The target is an HTH marR-type domain-containing protein from Erysipelotrichaceae.

Target sequence: MKTVVVIEKIENMIRAIQASIQRAMKSYYAETGLSKTHTLVLREVRTCEPITLNELSSNLSKVPANMSITVSELEDQGYLERERFVDDRRVTKIRLTEKGAEAVNLFDTYMEKNLHEMIEDEKTLKDILEKLESVYEKVKKY

Starting nanobody, numbered sequentially along the chain: QVQLVESGGGLVQAGGSLRLSCAASGSISNFLFMGWYRQAPGKQRELVAAIFRSGGAIYADSVKGRFTLSRDNAKNTVYLQMNSLKPEDTAVYYCNVVGKKVYWGQGTQVTVSS

Backbone model:
């Protein structure tokens, strides 16, 4: 099998897994009123806070203008807050509010409930992650 | 401002039942969800159950089928009916209300003996 065909199969499998997770989380989105994009941002902020808009855009491969809109929506709804950096007042960083943290904690509960079989296979998931990180390190500079 | 008071904790034998109550002072009509969390000694606090404005509820896998969450809007009170209790359910149980702000109760101890 040619390497380019293997890459294509990996891309398709990742897309299929993402779609399956999104379907499994449908009730979370319905009850909270958050979009997939909203939750993607909240989860990234949890991992990387405090984070600038530009760093967040880069981490999620999003256009800064679109990220600014999403962050403003989440801030208006009380999930995110901006924090001015003490050493440089021009630098504004983004953090989760307690509401934001609770929304993401709830997301984890839905994941555990709805994707139980996937989550139980922790060894397989860790092996996949390690291999994906290895591939990413080879290509992220491009 | 919202204040939350939990009650109904105590000591119970395995297989027994308890009903926890969380009474809220003030308006909670604009909340995202109300939840019950628990924290066992030496462990992180974990979500047990949450109820939304819709009346929909979600439960942690560890309590599914044994615990039931309900809400009495007239009394601003959330109830957690805990059946078929196990020693691993032993923890301090906290309720919260997640809205524009997040409010926490003081906690109530639940102890399940074998």
């Amino acid at each position: 099998m040619k390497t380019v065909v293997v890459i294509e199969k990996i891309e398709n499998m990742i897309r299929a897994i993402q779609a399956s997770i999104q379907r499994a989380m449908k009730s979370y989105y319905a009850e909270t009123g958050l979009s997939k994009t909203h939750t993607l941002v909240l989860r990234e902020v949890r991992t990387c806070e405090p984070i600038t808009l530009n760093e967040l855009s880069s981490n999620l491969s999003k256009v800064p203008a679109n990220m600014s809109i999403t962050v403003s929506e989440l801030e208006d709804q009380g999930y995110l807050e901006r924090e001015r950096f003490v050493d440089d007042r021009r630098v504004t960083k983004i953090r989760l509010t307690e509401k934001g943290a609770e929304a993401v904690n709830l997301f984890d509960t839905y994941m555990e409930k709805n994707l139980h079989e996937m989550i139980e296979d922790e060894k397989t998931l860790k092996d996949i992650l390690e291999k994906l990180e290895s591939v990413y390190e080879k290509v992220k500079k491009y | 401002q919202v204040q939350l008071v939990e009650s109904g904790g105590g000591l119970v034998q395995a297989g027994g039942s308890l009903r926890l109550s969380c009474a809220a002072s003030g308006s909670i009509s604009n909340f995202l969800f109300m939840g019950w969390y628990r924290q066992a000694p030496g462990k992180q606090r974990e979500l047990v159950a949450a109820i939304f404005r819709s009346g929909g509820a979600i439960y942690a896998d560890s309590v599914k089928g044994r615990f039931t969450l309900s809400r009495d809007n007239a009394k601003n009170t959330v109830y957690l009916q805990m059946n078929s209790l196990k020693p691993e359910d032993t923890a301090v149980y906290y309720c919260n209300v997640v809205g524009k702000k997040v409010y926490w109760g003081q906690g109530t101890q639940v102890t399940v003996s074998s």

All structures and binding effects described here are computed predictions, not measurements.

## Mutant 1: K100R

With K100R, the binder is predicted to be looser than the parent, here the starting nanobody. Lys100 in CDR3 has no steady contact with the target, and arginine only grazes the target's Asp76 and Lys99. Elsewhere, the binder's Ile58 loses its packing against target Thr109. That loss may outweigh such marginal new contacts, though it is unclear how a CDR3 mutation causes it.

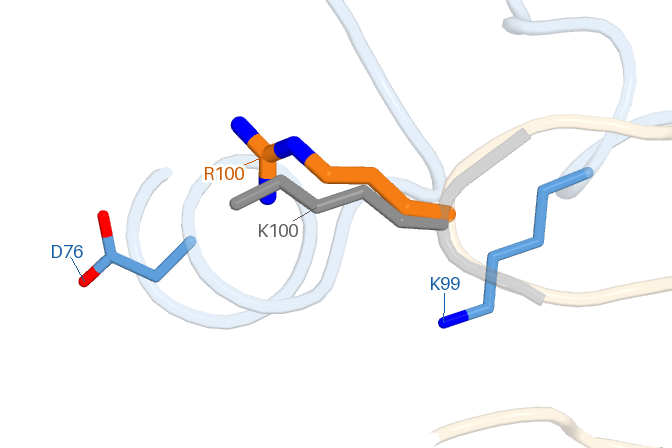
K100R, with the old side chain in gray, the new one in orange, and target Asp76 and Lys99 in blue. The close-ups each come from a single predicted structure, whose polar contacts are dashed; the description keeps to bonds found in a majority of the models.

## Mutant 2: I58T

I58T is worth a look because it is predicted to impair binding. Ile58 in CDR2 rests against the target's Thr109, Tyr110 and Lys113, whereas threonine reaches only Tyr110. Threonine is also branched at its beta carbon, but it is shorter and more polar, so it probably covers this helix less well. A new contact between binder Phe52 and target Thr32 does not make up the difference.

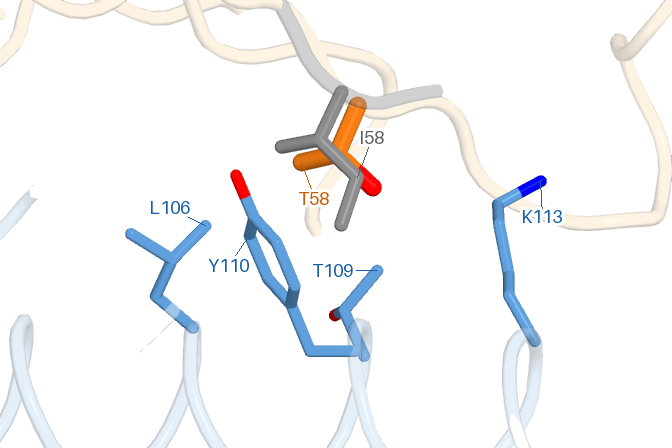
I58T beside target Leu106, Thr109, Tyr110 and Lys113.

## Mutant 3: S54F

If the binder acquires S54F, the complex is expected to be far less stable. Ser54 in CDR2 forms a hydrogen bond with the target's Glu31, and with phenylalanine the binder cannot be placed reliably on the target. The likely problem is that a bulky nonpolar ring replaces a small hydroxyl group well suited to a carboxylate.

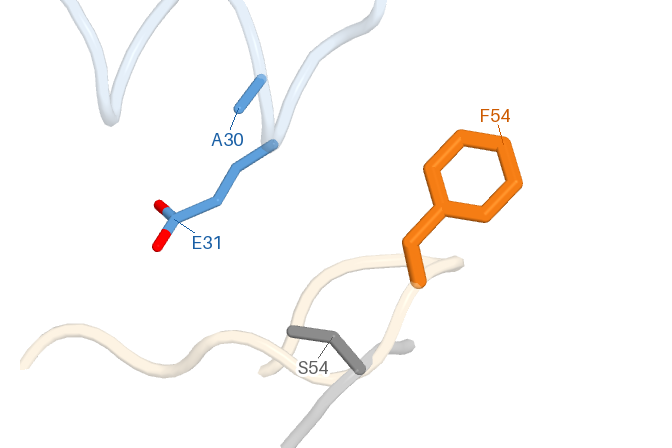
S54F beside target Ala30 and Glu31.

## Mutant 4: I58G

Carrying I58G, the binder is predicted to attach much less firmly. Glycine removes the CDR2 side chain that lies across target Thr109, Tyr110 and Lys113, and no dependable binding arrangement emerges. Both the lost packing and a more flexible backbone could contribute.

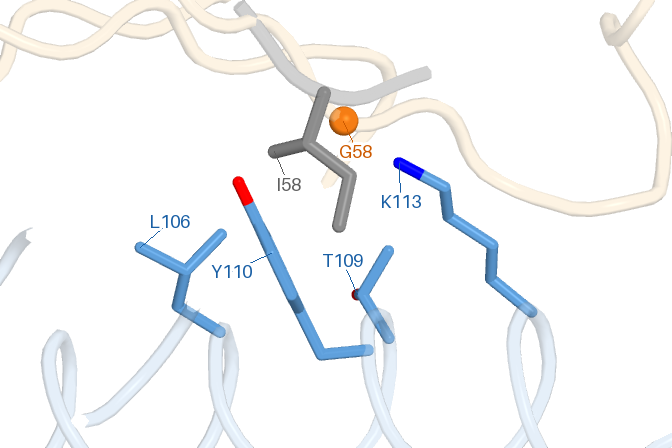
I58G with target Leu106, Thr109, Tyr110 and Lys113.

## Mutant 5: N96K

N96K is flagged as possibly neutral for predicted affinity. Asn96 in CDR3 only brushes the target's Glu102, while lysine forms a salt bridge with it. The binder also gains packing from Leu32 to target Ala103 and a backbone hydrogen bond from Val102 to target Glu98. However, its Tyr37 loses a hydrogen bond to target Glu102, and its Leu47 and Ile58 both come off target Thr109. Gains and losses appear to cancel, and the parent is kept.

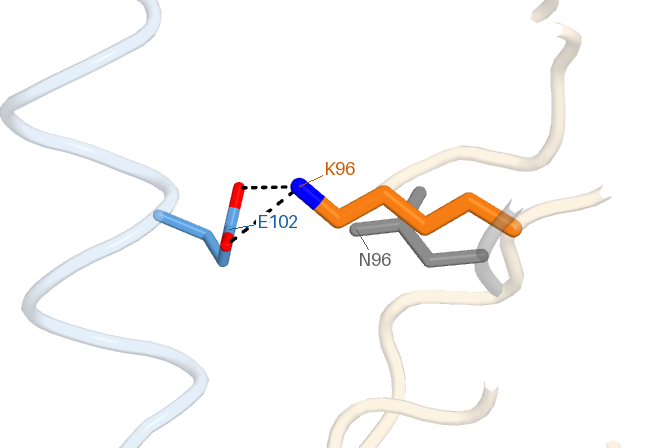
N96K next to target Glu102.

## Mutant 6: V98I

The V98I change seems to hurt predicted binding badly. Val98 in CDR3 nestles against the target's Lys99 and Glu102. Isoleucine adds just one carbon, yet the binder's position on the target becomes uncertain. This suggests a snug site with little room for a larger side chain.

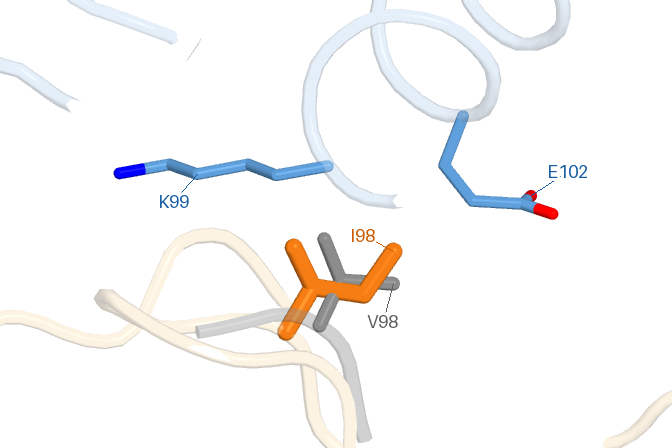
V98I with target Lys99 and Glu102.

## Mutant 7: I58P

With I58P, the binder is predicted to be far looser than the parent. The isoleucine that meets target Thr109, Tyr110 and Lys113 is gone, and the mutant yields no trustworthy model of the complex. Proline's ring folds back onto the backbone, so it may both fall short of these residues and distort this end of CDR2.

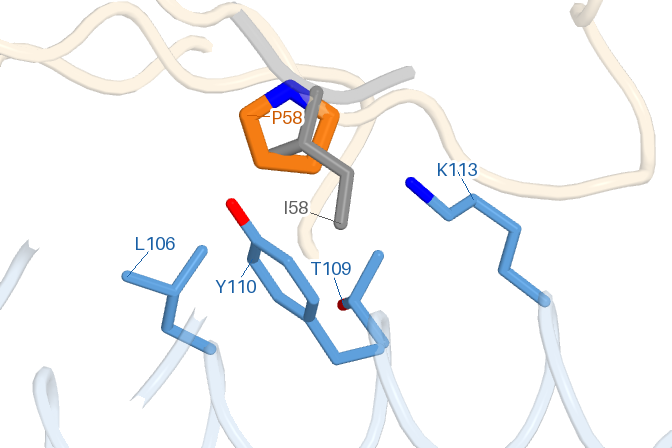
I58P near target Leu106, Thr109, Tyr110 and Lys113.

## Mutant 8: N96T

N96T is of interest because it impairs modelled binding. The light touch of binder Asn96 on target Glu102 disappears, and threonine finds no steady partner. As with N96K, binder Leu32 gains contact with target Ala103, while binder Leu47 and Ile58 lose target Thr109. Threonine offers no salt bridge in compensation, which may be why it fares worse than lysine.

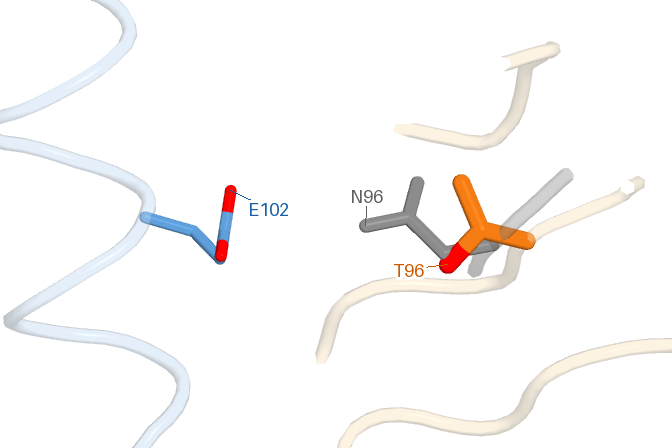
N96T next to target Glu102.

## Mutant 9: F52N

Should the binder acquire F52N, the complex is predicted to be much less stable. The Phe52 ring in CDR2 spans the target's Glu31, Leu106 and Tyr110, and with asparagine there is no well-defined bound position. A small polar amide is probably a poor match for the largely nonpolar surface of leucine and tyrosine.

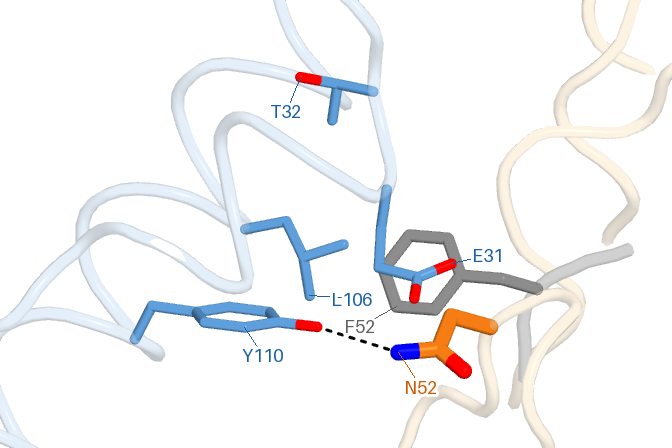
F52N among target Glu31, Thr32, Leu106 and Tyr110.

## Mutant 10: N96H

Carrying N96H, the binder is expected to hold the target far less firmly. The parent's Asn96 hardly reaches target Glu102, yet the histidine mutant has no reliable placement. So faint a contact does not explain so large an effect. One possibility is that a rigid ring cannot fit where asparagine or a flexible lysine can.

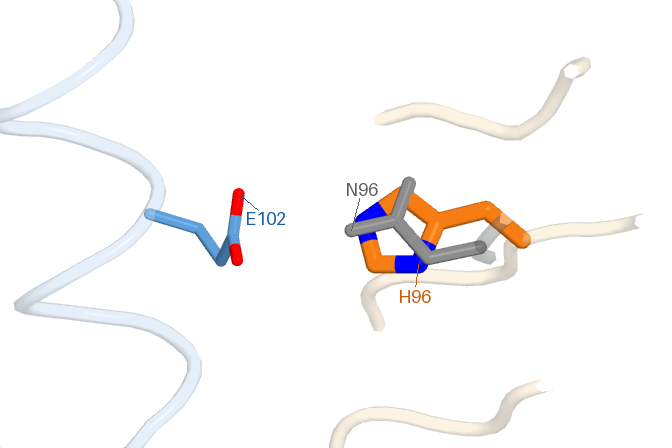
N96H next to target Glu102.

## Mutant 11: F33K

F33K is flagged for a possible large loss of predicted affinity. Phe33 in CDR1 leans on the target's Leu106, and lysine leaves the bound arrangement unresolved. The mutation would put a charge against a hydrophobic side chain while removing the flat ring that covers it, and either could be costly.

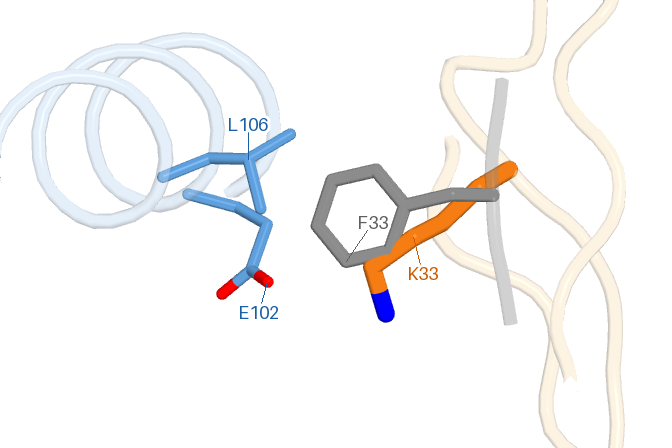
F33K with target Glu102 and Leu106.

## Mutant 12: I58Q

The I58Q change appears to do severe harm to computed binding. Where binder Ile58 contacts target Thr109, Tyr110 and Lys113, glutamine gives no convincing complex. Glutamine is long enough, so size alone seems insufficient. Threonine does less damage than glycine, proline or glutamine, which points to a preference for a beta-branched and ideally nonpolar side chain.

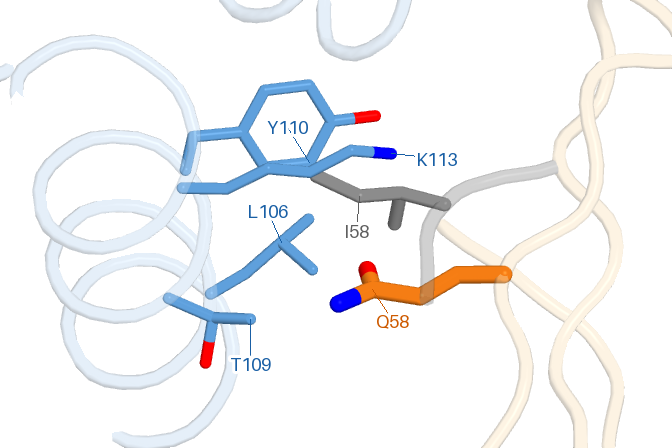
I58Q beside target Leu106, Thr109, Tyr110 and Lys113.

## Mutant 13: G99E

With G99E, the binder is predicted to be tighter than the parent. This CDR3 position only skims the target's Lys99, as either glycine or glutamate, so there is no salt bridge to credit. Instead, the binder shifts on the target. Its Asn30 gains a hydrogen bond to the backbone of target Gln77 and another from its own backbone to target Lys99, which binder Leu32 now contacts too.

The shift costs the binder the Tyr37 hydrogen bond to target Glu102, the packing of Leu47 against target Thr109, and that of Phe52 against target Tyr110. Replacing glycine may restrict the shape of CDR3, but the local contacts do not explain the gain. G99E is carried forward as the new parent.

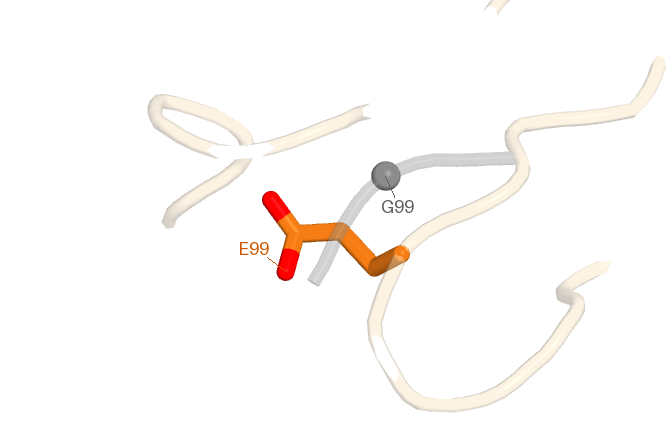
G99E, with no target residue close enough to be drawn.

## Mutant 14: F52P

F52P deserves a look because it is predicted to weaken binding relative to the G99E parent. Binder Phe52 touches target Glu31 and Leu106, and proline keeps only Glu31. The binder shifts so that its Phe33 and Tyr37 press against target Glu102, with Tyr37 also forming a hydrogen bond there. It gives up the Asn30 hydrogen bonds and the Leu32 contact with target Lys99. Together with F52N, this suggests that an aromatic ring reaching target Leu106 matters here.

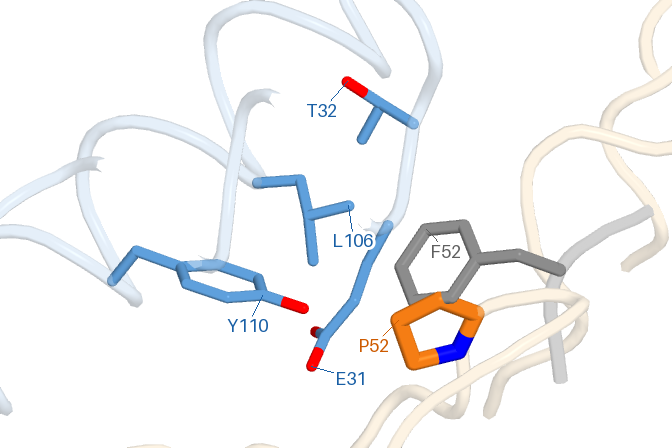
F52P among target Glu31, Thr32, Leu106 and Tyr110.

## Mutant 15: K100R

If the G99E parent acquires K100R, the complex is expected to be about as stable as before. In this parent, binder Lys100 is well engaged: it forms a salt bridge with target Glu81, lies against Thr97, and makes backbone-to-backbone hydrogen bonds with Glu98 and Lys99. Arginine preserves all of these except the bond to target Glu98, so either positive side chain seems to serve. The mutation is not kept, but the contrast with mutant 1 shows how an effect can depend on the parent.

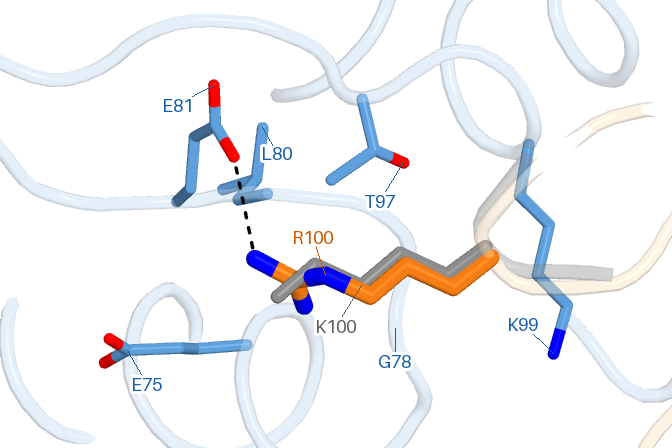
K100R with nearby target residues, including Glu81, Thr97 and Lys99.

## Mutant 16: L32P

Carrying L32P, the binder is predicted to attach less firmly. Leu32 in CDR1 sits among the target's Thr32, Lys99, Glu102 and Ala103, while proline makes no lasting contact. The binder moves and loses its Asn30 hydrogen bonds. Its Phe52 regains target Tyr110, its Ile58 picks up target Thr109 and Lys113, and its Lys64 moves away from the like-charged target Lys113. These changes apparently fail to repay the lost CDR1 contacts.

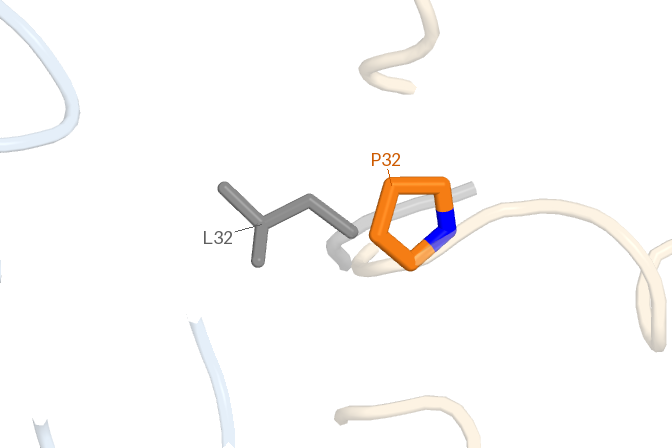
L32P, with the old binder laid onto the new pose and no target residue close enough to be drawn.

## Mutant 17: F33W

The F33W change seems to help predicted binding. Phe33 in CDR1 contacts only the target's Leu106. Tryptophan keeps that contact, extends across target Thr32, Glu102 and Ala103, and forms a hydrogen bond with Glu102. The indole probably suits this site because it combines a broad nonpolar face with an NH donor for the nearby carboxylate.

The binder shifts again, bringing its Tyr37 against target Glu102, Leu47 against target Thr109, and Phe52 against target Tyr110. It loses the Asn30 hydrogen bonds and the Leu32 contact with target Thr32. F33W is kept.

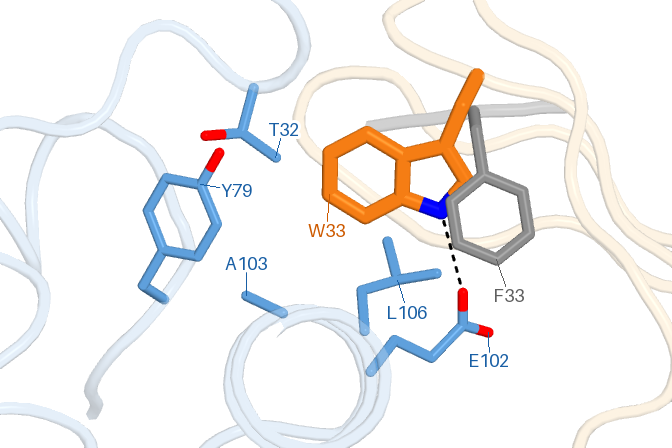
F33W among target Thr32, Tyr79, Glu102, Ala103 and Leu106.

## The resulting design

The best design overall is F33W+G99E. It is predicted to bind far better than the starting nanobody, and its interface is modelled with confidence.

Final sequence: QVQLVESGGGLVQAGGSLRLSCAASGSISNFLWMGWYRQAPGKQRELVAAIFRSGGAIYADSVKGRFTLSRDNAKNTVYLQMNSLKPEDTAVYYCNVVEKKVYWGQGTQVTVSS

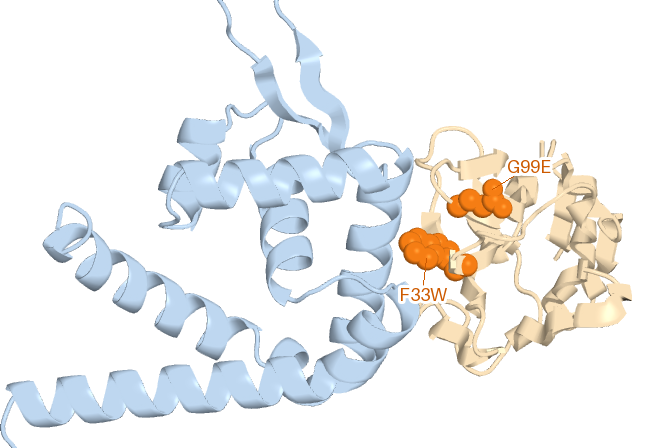
The whole final complex, with the target in pale blue, the binder in pale orange, and the F33W and G99E side chains as orange spheres.

## What this target wants

The predictions favor aromatic and aliphatic cover for the target's helical surface around Thr32, Leu106, Thr109 and Tyr110. On the binder, that means tryptophan at position 33, phenylalanine at 52 and a branched, nonpolar isoleucine at 58, with framework Leu47 alongside. A compact valine at binder position 98 suits the site against target Lys99.

The surrounding target glutamates take hydrogen bonds in the final model: Glu31 from binder Ser54, Glu102 from binder Trp33 and Asn96, and Glu98 from binder Trp104. In CDR3, glutamate is favored over glycine at position 99, possibly through loop shape. Lysine at 96 is tolerated in the starting design, as is arginine at 100 in the G99E parent, but neither improves predicted binding.

The predictions argue against replacing the binder's rings at 33 and 52 with charged or small polar side chains, shrinking Ile58 or making it polar, and adding bulk at 54 or 98. They also disfavor threonine or histidine at 96, and proline at 32, 52 or 58.